A binder for the terminase small subunit from unclassified Dolichocephalovirinae had to solve a mixed chemical problem. The largely helical site placed aromatic and aliphatic side chains beside acidic and basic ones, so covering its nonpolar surface risked stripping water from nearby charges without giving them new partners.

The target sequence was: MGLTYREFVARICADGEAEVSRAYTDPYKRAGALRGFSEARETVDADDLKGLLASARQDTRDAKRRAQDGGDEERLVALYWFARLRERQLEWVANVVSASRYNQRLPVIVPPTQSAWAKAAEILGKAP

The starting design, a three-helix minibinder of 64 residues, was: SEPVRAVRTLKSAFEKSAKSVDDEEDKKFHKRRYKKVLRAFVEFLIGNNGVSDSEIKALIKIIE

A model of the two together, with the target as the first chain:
């Protein structure tokens, strides 16, 4: 049974979610990054993801304005970083989805077989 | 070539996104992951029957 490109993108997001806890020391940045990967995983359609990213960018701008209006009060700045890191992961996944236009025209993307990777390894072993 | 173009496009998008990062921990996180993701994407493409030996060589070169 082969994986669709949608399933590939969901796996990339889940791997990102699993790694977030050791990537960010700030709990608001961590929560934002987790939220972004989770939303992206659930929103794999390219057009829906573009809309979600645009909304996340607006949320980031709004959170920045609120922090500035509040004199960069600590909680408001933390909420900004939540929004910013959420937006950041959505942008990253949107790049993956955008690049996949080629694969969206194929009926099924099959995982590599042993022979496909054996062939790739042979080619790599011959590189200078 | 459609598979080679797709991987080049993704690599370029990741590199552009990395330059616009304003948080160092996020930059490090994605710098570690970008090669994993490119390799995983090439992995799916190589499994496709429509990818020739010359395309495989080109794809591997891109992700080095």
């Amino acid at each position: 049974m082969g994986l669709t490109y949608r399933e590939f993108v969901a796996r990339i997001c889940a791997d990102g979610e699993a790694e977030v806890s050791r990537a960010y020391t700030d709990p608001y940045k961590r929560a934002g990054a987790l939220r972004g990967f989770s939303e992206a995983r659930e929103t794999v359609d390219a057009d829906d993801l573009k809309g979600l990213l645009a909304s996340a960018r607006q949320d980031t701008r709004d959170a920045k304005r609120r922090a500035q209006d509040g004199g960069d009060e600590e909680r408001l700045v933390a909420l900004y970083w939540f929004a910013r890191l959420r937006e950041r992961q959505l942008e990253w996944v949107a790049n993956v989805v955008s690049a996949s236009r080629y694969n969206q025209r194929l009926p099924v993307i099959v995982p590599p077989t042993q022979s496909a990777w054996a062939k790739a390894a042979e080619i790599l072993g011959k590189a200078p | 070539s459609e598979p080679v173009r797709a991987v080049r496009t993704l690599k370029s998008a990741f590199e552009k996104s990395a330059k616009s990062v304003d948080d160092e921990e996020d930059k490090k996180f994605h710098k570690r992951r970008y090669k994993k993701v490119l390799r995983a994407f090439v992995e799916f493409l190589i499994g496709n029957n429509g990818v020739s030996d010359s395309e495989i060589k080109a794809l591997i070169k891109i992700i080095e």

Each mutant was made from the working design, the best found up to that point, and compared with it. All structures and outcomes described here were predicted by computation, and none was measured in an experiment.

## Mutant 1: E2S and G50N

The loop mutations E2S and G50N were together computed to be favorable, and both entered the working design. Binder E2 had rested against target Y102, which the shorter serine only grazed, and position 50 had no persistent contact before or after. Elsewhere, binder F41 reached target A99 and binder N49 hydrogen-bonded to target N103, so the benefit may have been indirect.

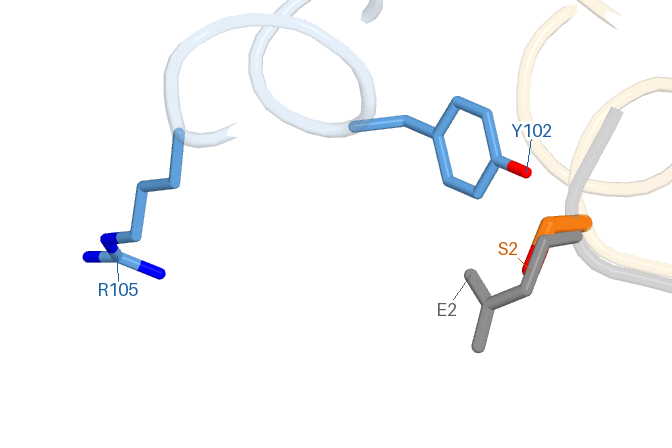
E2S is shown near target Y102 and R105, with the old side chain gray, the new one orange and target residues blue. The close-ups each come from a single predicted structure, whose polar contacts are dashed; the text goes by what most predictions agree on, which may be fewer bonds.

## Mutant 2: S2F and D22F

Combining S2F with D22F gave a poorer predicted binder. The phenylalanine at position 2 lay against target Y102, N103 and L106. The one at loop position 22 covered target W81, R84 and L85, but gave up the aspartate's salt bridge to R84 and hydrogen bond to target Y80. The added nonpolar contact may not have repaid those polar losses.

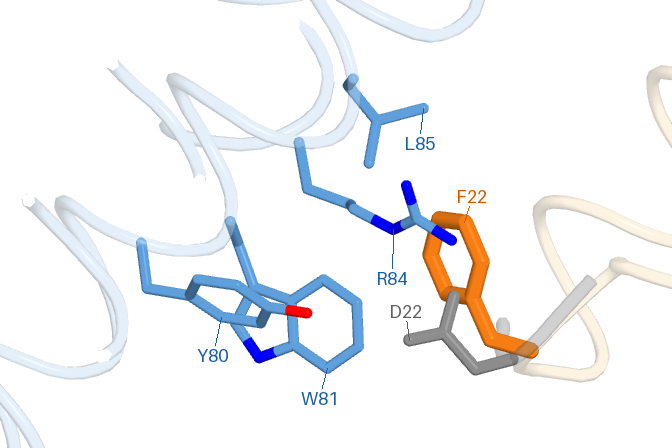
D22F is shown with target Y80, W81, R84 and L85.

## Mutant 3: S2E and F41L

With S2E and F41L, computed binding went down. The restored glutamate touched target Y102 and paired with target R105. In the binder's second helix, F41 had spanned target F8, A99 and S100, whereas leucine reached only F8. Poorer filling of this space was a plausible cause, although the mutations were not tried separately.

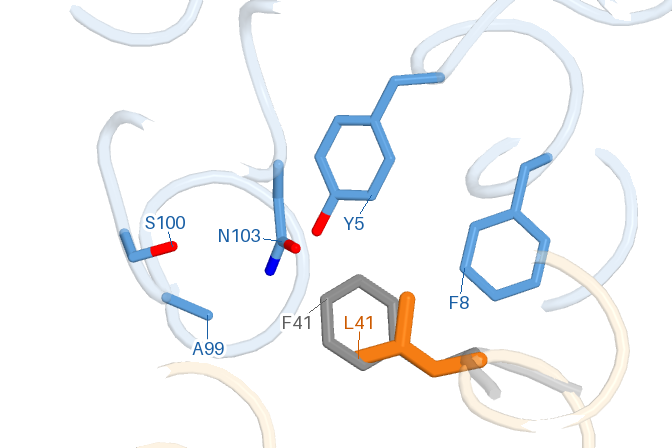
F41L is shown among target Y5, F8, A99, S100 and N103.

## Mutant 4: Y34I and R39Y

Y34I and R39Y, both in the second helix, were jointly predicted to be very harmful. Isoleucine lost the contact that Y34 had made with target W92, while the new tyrosine met target L124 from a previously unengaged position. Binder R33 also switched its salt bridge from target E19 to D15. No single change could be identified as the cause.

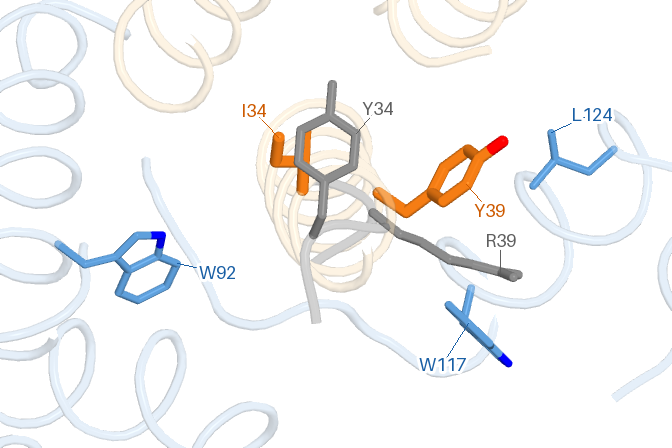
R39Y and Y34I are shown with target W92, W117 and L124.

## Mutant 5: I46Y

The single mutation I46Y had a positive predicted effect and was carried forward. The isoleucine, late in the second helix, had touched target A116, yet the tyrosine found no stable partner, so its own contacts did not explain the gain. Nearby adjustments may have contributed, since binder V37, F44 and L45 gained packing against target W92, S100 and N103, respectively.

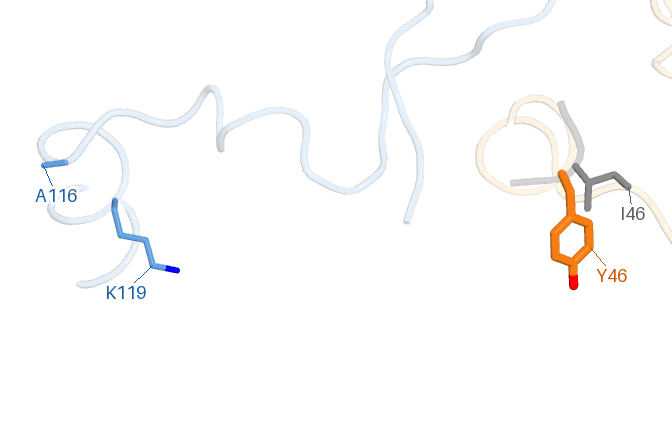
I46Y is shown beside target A116 and K119.

## Mutant 6: S1D and L10S

S1D with L10S was computed to be strongly unfavorable. Binder S1 had hydrogen-bonded to target N103, and L10, in the first helix, had covered target N95, V96 and A99. The mutant could not be placed reliably on the target, leaving its contacts unknown. A small hydroxyl group would be expected to suit that mostly nonpolar patch poorly, though the new terminal charge may also have mattered.

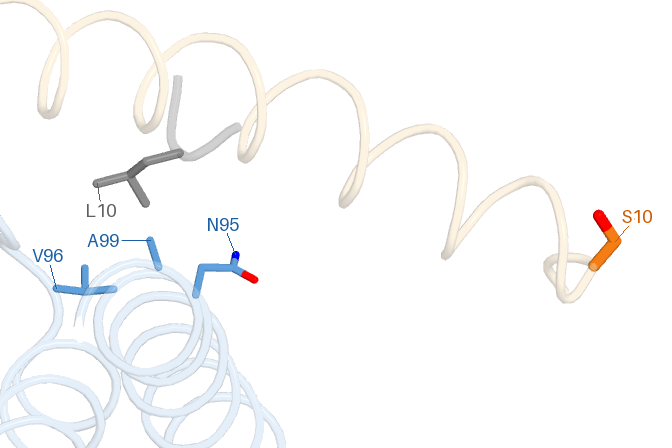
L10S is laid onto the earlier design's pose beside target N95, V96 and A99.

## Mutant 7: A6R and V37T

A6R and V37T left computed binding about the same and were not retained. Binder A6 had touched target N103; arginine hydrogen-bonded to it and to the backbone of target A99, and leaned on target Y102. Threonine kept the valine's contact with target W92 but not I12, and binder R33 lost its salt bridge to target E19. Gains and losses may have cancelled, or each may have been small.

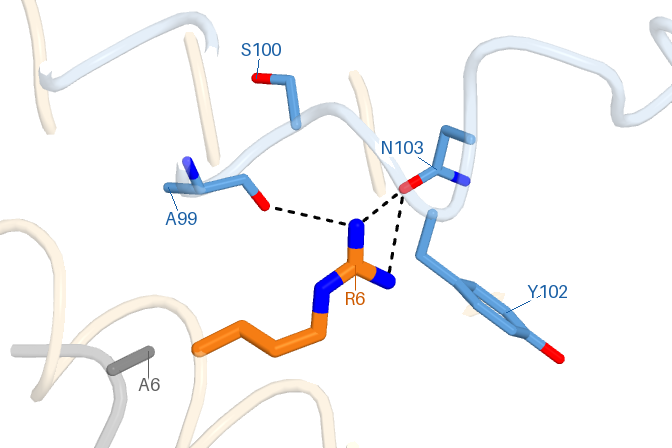
A6R is shown with target A99, S100, Y102 and N103.

## Mutant 8: E25L and N49L

The mutant carrying E25L and N49L was a much poorer predicted binder. Binder E25, early in the second helix, had hydrogen-bonded to the side chain and backbone of target T25, and binder loop residue N49 to the backbone of target N103. The leucines offered only packing, L25 against target A23 and Y24, and L49 against target N103 and R105. Polar groups were probably needed at one or both positions.

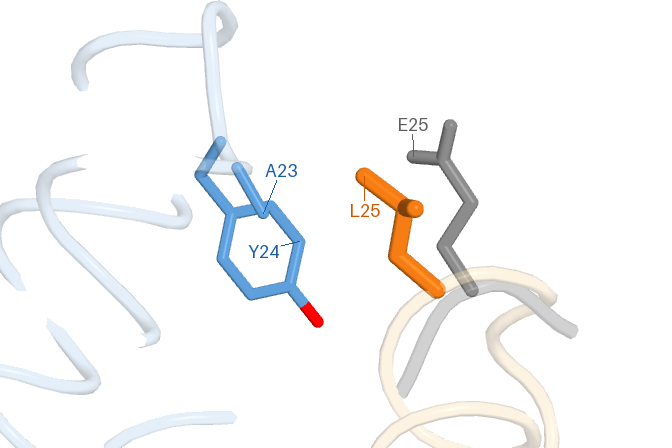
E25L is shown near target A23 and Y24, with the old binder laid onto the new pose.

## Mutant 9: R33H and N48W

Computed binding went down sharply with R33H and N48W. Binder R33, midway along the second helix, had hydrogen-bonded to the backbone of target I12 and paired with target E19. Histidine, shorter and usually neutral, instead lay against target D15 and W92. Tryptophan surrendered the hydrogen bond from binder N48 to the backbone of target L3 and merely brushed target N103, L106 and I109. Either loss could have been costly.

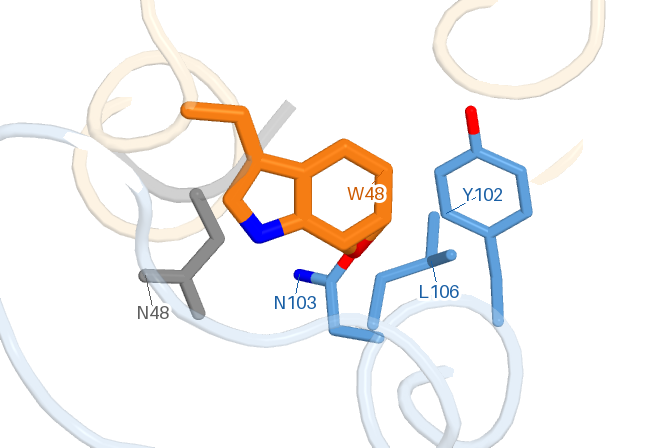
N48W is shown near target Y102, N103 and L106, with the old binder laid onto the new pose.

## Mutant 10: S17W

S17W alone had a large negative predicted effect. The serine, in the first helix, had hydrogen-bonded to target R88. Tryptophan pressed against target R88, E91 and W92, but the binder shifted, and its L10 and E25 lost packing on target N95 and T25, respectively. The bulky ring apparently could not be housed without disturbing the wider interface.

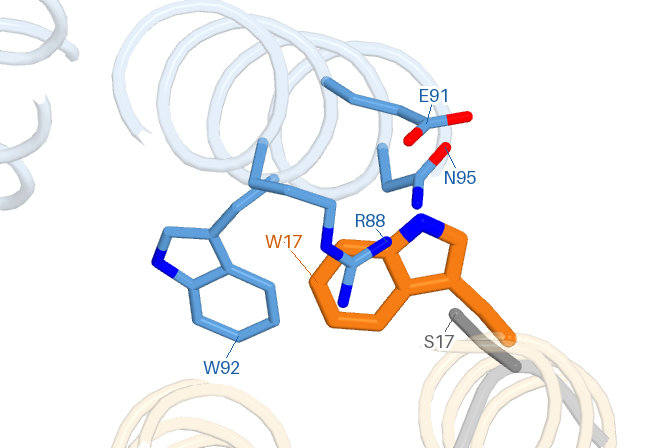
S17W is shown with target R88, E91, W92 and N95, with the old binder laid onto the new pose.

## Mutant 11: F14L and Y34K

F14L together with Y34K was predicted to be helpful, and both joined the working design. In the first helix, leucine kept the phenylalanine's contact with target W92 but released V96. Binder Y34 by then had no lasting target contact, and lysine made none. The binder settled differently, bringing its T9, K36 and R39 against target A99, D15 and L124, respectively. This repositioning may have supplied the gain, which could not be assigned to either mutation.

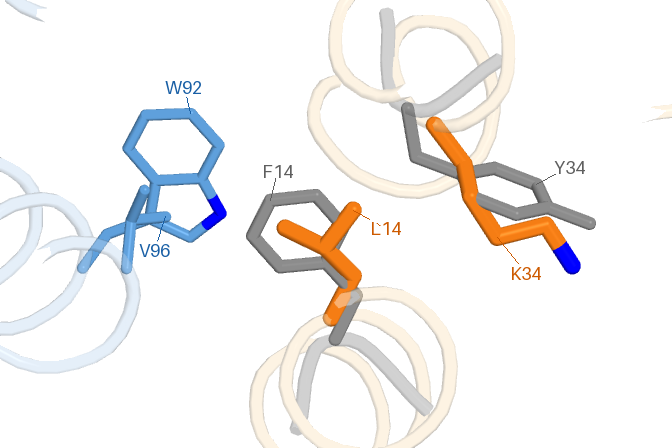
F14L and Y34K are shown near target W92 and V96, with the old binder laid onto the new pose.

## Mutant 12: L10V

L10V was computed to be highly unfavorable. Leucine had rested on target V96, whereas valine met target A99 and S100, and binder V37 and R39 parted from target I12 and L124. Hydrophobic character alone was evidently insufficient. As with the earlier serine, the side chain may have been too short, and both replacements also tend to support a helix less well than leucine.

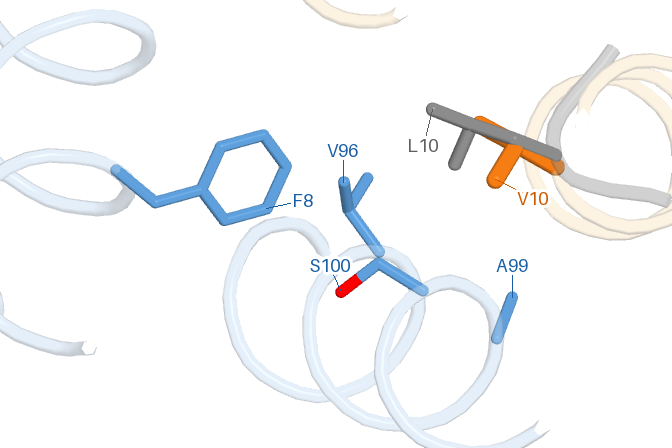
L10V is shown among target F8, V96, A99 and S100.

## Mutant 13: V37T and A40D

The predicted effect of V37T with A40D was negative. The binder shifted, and threonine exchanged the valine's packing on target I12 and W92 for a hydrogen bond to W92. Binder A40 had sat against target F8; aspartate placed a charge against F8 and I12, close to the like charge of target D15. Because V37T had been tolerated alongside A6R, the aspartate was the likelier cause.

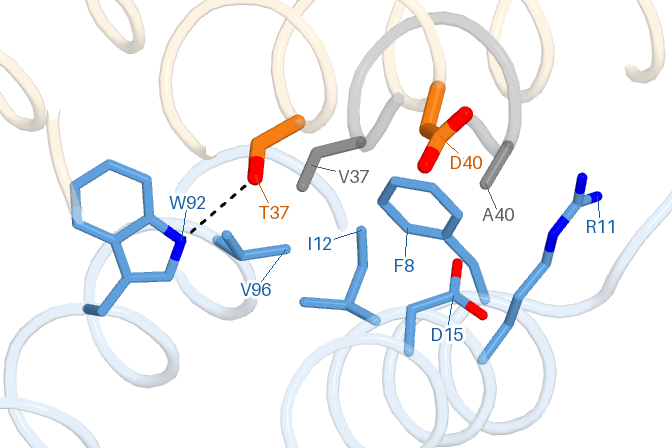
A40D and V37T are shown with target F8, I12, D15 and W92.

## Mutant 14: R33F

R33F produced a far poorer predicted binder. The ring contacted target D15, G16, F37 and W92, but could reproduce neither the arginine's hydrogen bond to the backbone of target I12 nor its salt bridge to target E19. In agreement with the histidine mutant, this suggested that the site preferred a long, charged hydrogen-bond donor to aromatic packing.

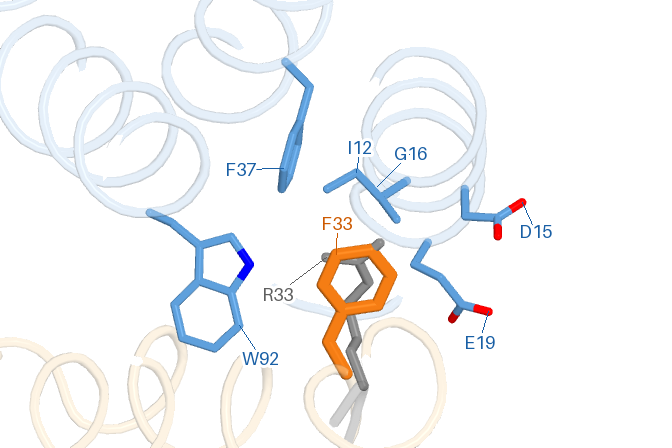
R33F is shown among target I12, D15, G16, E19, F37 and W92.

## Mutant 15: K27A and R33F

Pairing K27A with R33F was predicted to be severely harmful. Binder position 27, in the second helix, made no sustained target contact as lysine or alanine. Phenylalanine again traded the arginine's polar bonds for packing on target D15, G16, F37 and W92. R33F had sufficed for a large loss, and K27A did not rescue it.

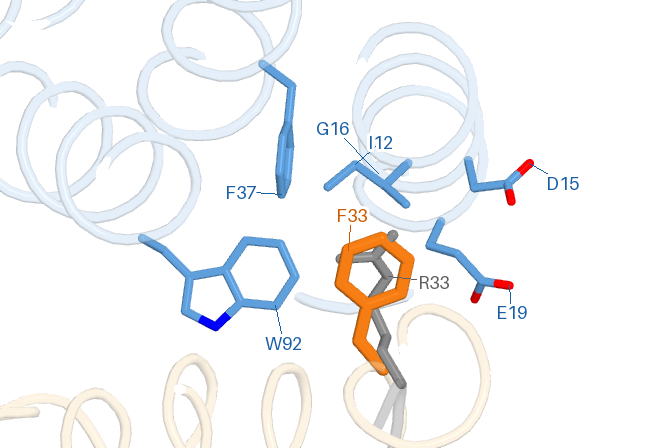
R33F is shown in this double mutant with target I12, D15, G16, E19, F37 and W92.

## Mutant 16: F44E

With F44E, computed binding went down steeply. The phenylalanine, in the second helix, had nestled among target L3, T4, Y5, F8 and N103. Glutamate retained only L3 and F8, and the binder moved. The mutation probably both removed broad ring packing and forced a carboxylate into largely nonpolar surroundings.

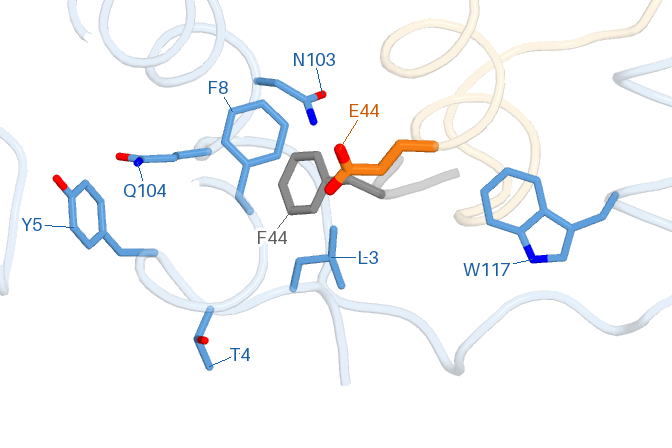
F44E is shown with target L3, T4, Y5, F8 and N103.

## Mutant 17: H30V

H30V was computed to be unfavorable. The histidine, in the second helix, had hydrogen-bonded to target Q89 and W92 while lying against the latter. Valine touched target R88 and W92 but could form neither bond; the binder shifted, and its D26 also lost a hydrogen bond to target Q89. The histidine therefore seemed to support a small polar network.

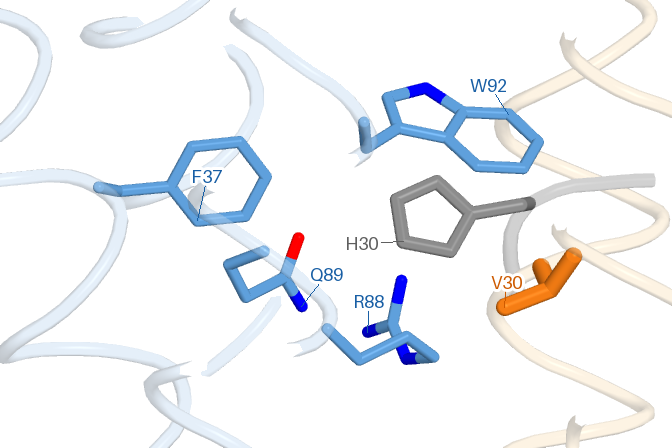
H30V is shown with target F37, R88, Q89 and W92.

## The resulting design and the preferences of the site

The best design was mutant 11, which carried E2S, F14L, Y34K, I46Y and G50N. It was a far better predicted binder than the starting design, and its interface was modelled with confidence.

Its sequence was: SSPVRAVRTLKSALEKSAKSVDDEEDKKFHKRRKKKVLRAFVEFLYGNNNVSDSEIKALIKIIE

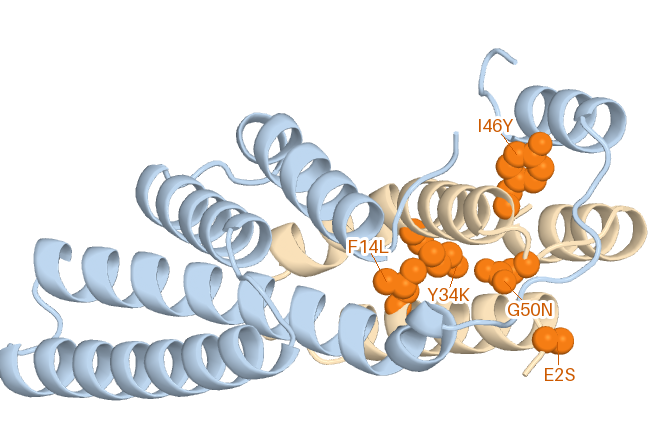
The final complex is shown with the target pale blue, the binder pale orange and the side chains that differ from the start as orange spheres.

Two retained residues that had initially lacked partners were engaged in this complex. Binder Y46 lay against target P112 and W117 and hydrogen-bonded to Q114, while binder N50 touched target L106 and bonded to the backbone of P107. The binder's third helix covered target A116, W117, A120, I123 and L124 through I56, I60 and I63, which were never varied.

The predictions favored an interface carried mainly by the binder's second helix, with polar side chains along its first part and nonpolar ones farther on. Single mutations supported a hydrogen-bonding histidine at 30 for target Q89 and W92, arginine at 33 for target E19 and the I12 backbone, and phenylalanine at 44 for the patch around target F8. In the first helix, they supported leucine at 10 and a small residue at 17. Paired mutations pointed less firmly to carboxylates at binder positions 22 and 25, alanine at 40 and phenylalanine at 41. The predictions disfavored adding negative charge beside target F8, shortening binder L10, placing a bulky ring at binder position 17, and exchanging well-partnered polar groups for hydrophobic ones, even when the replacement touched more of the target.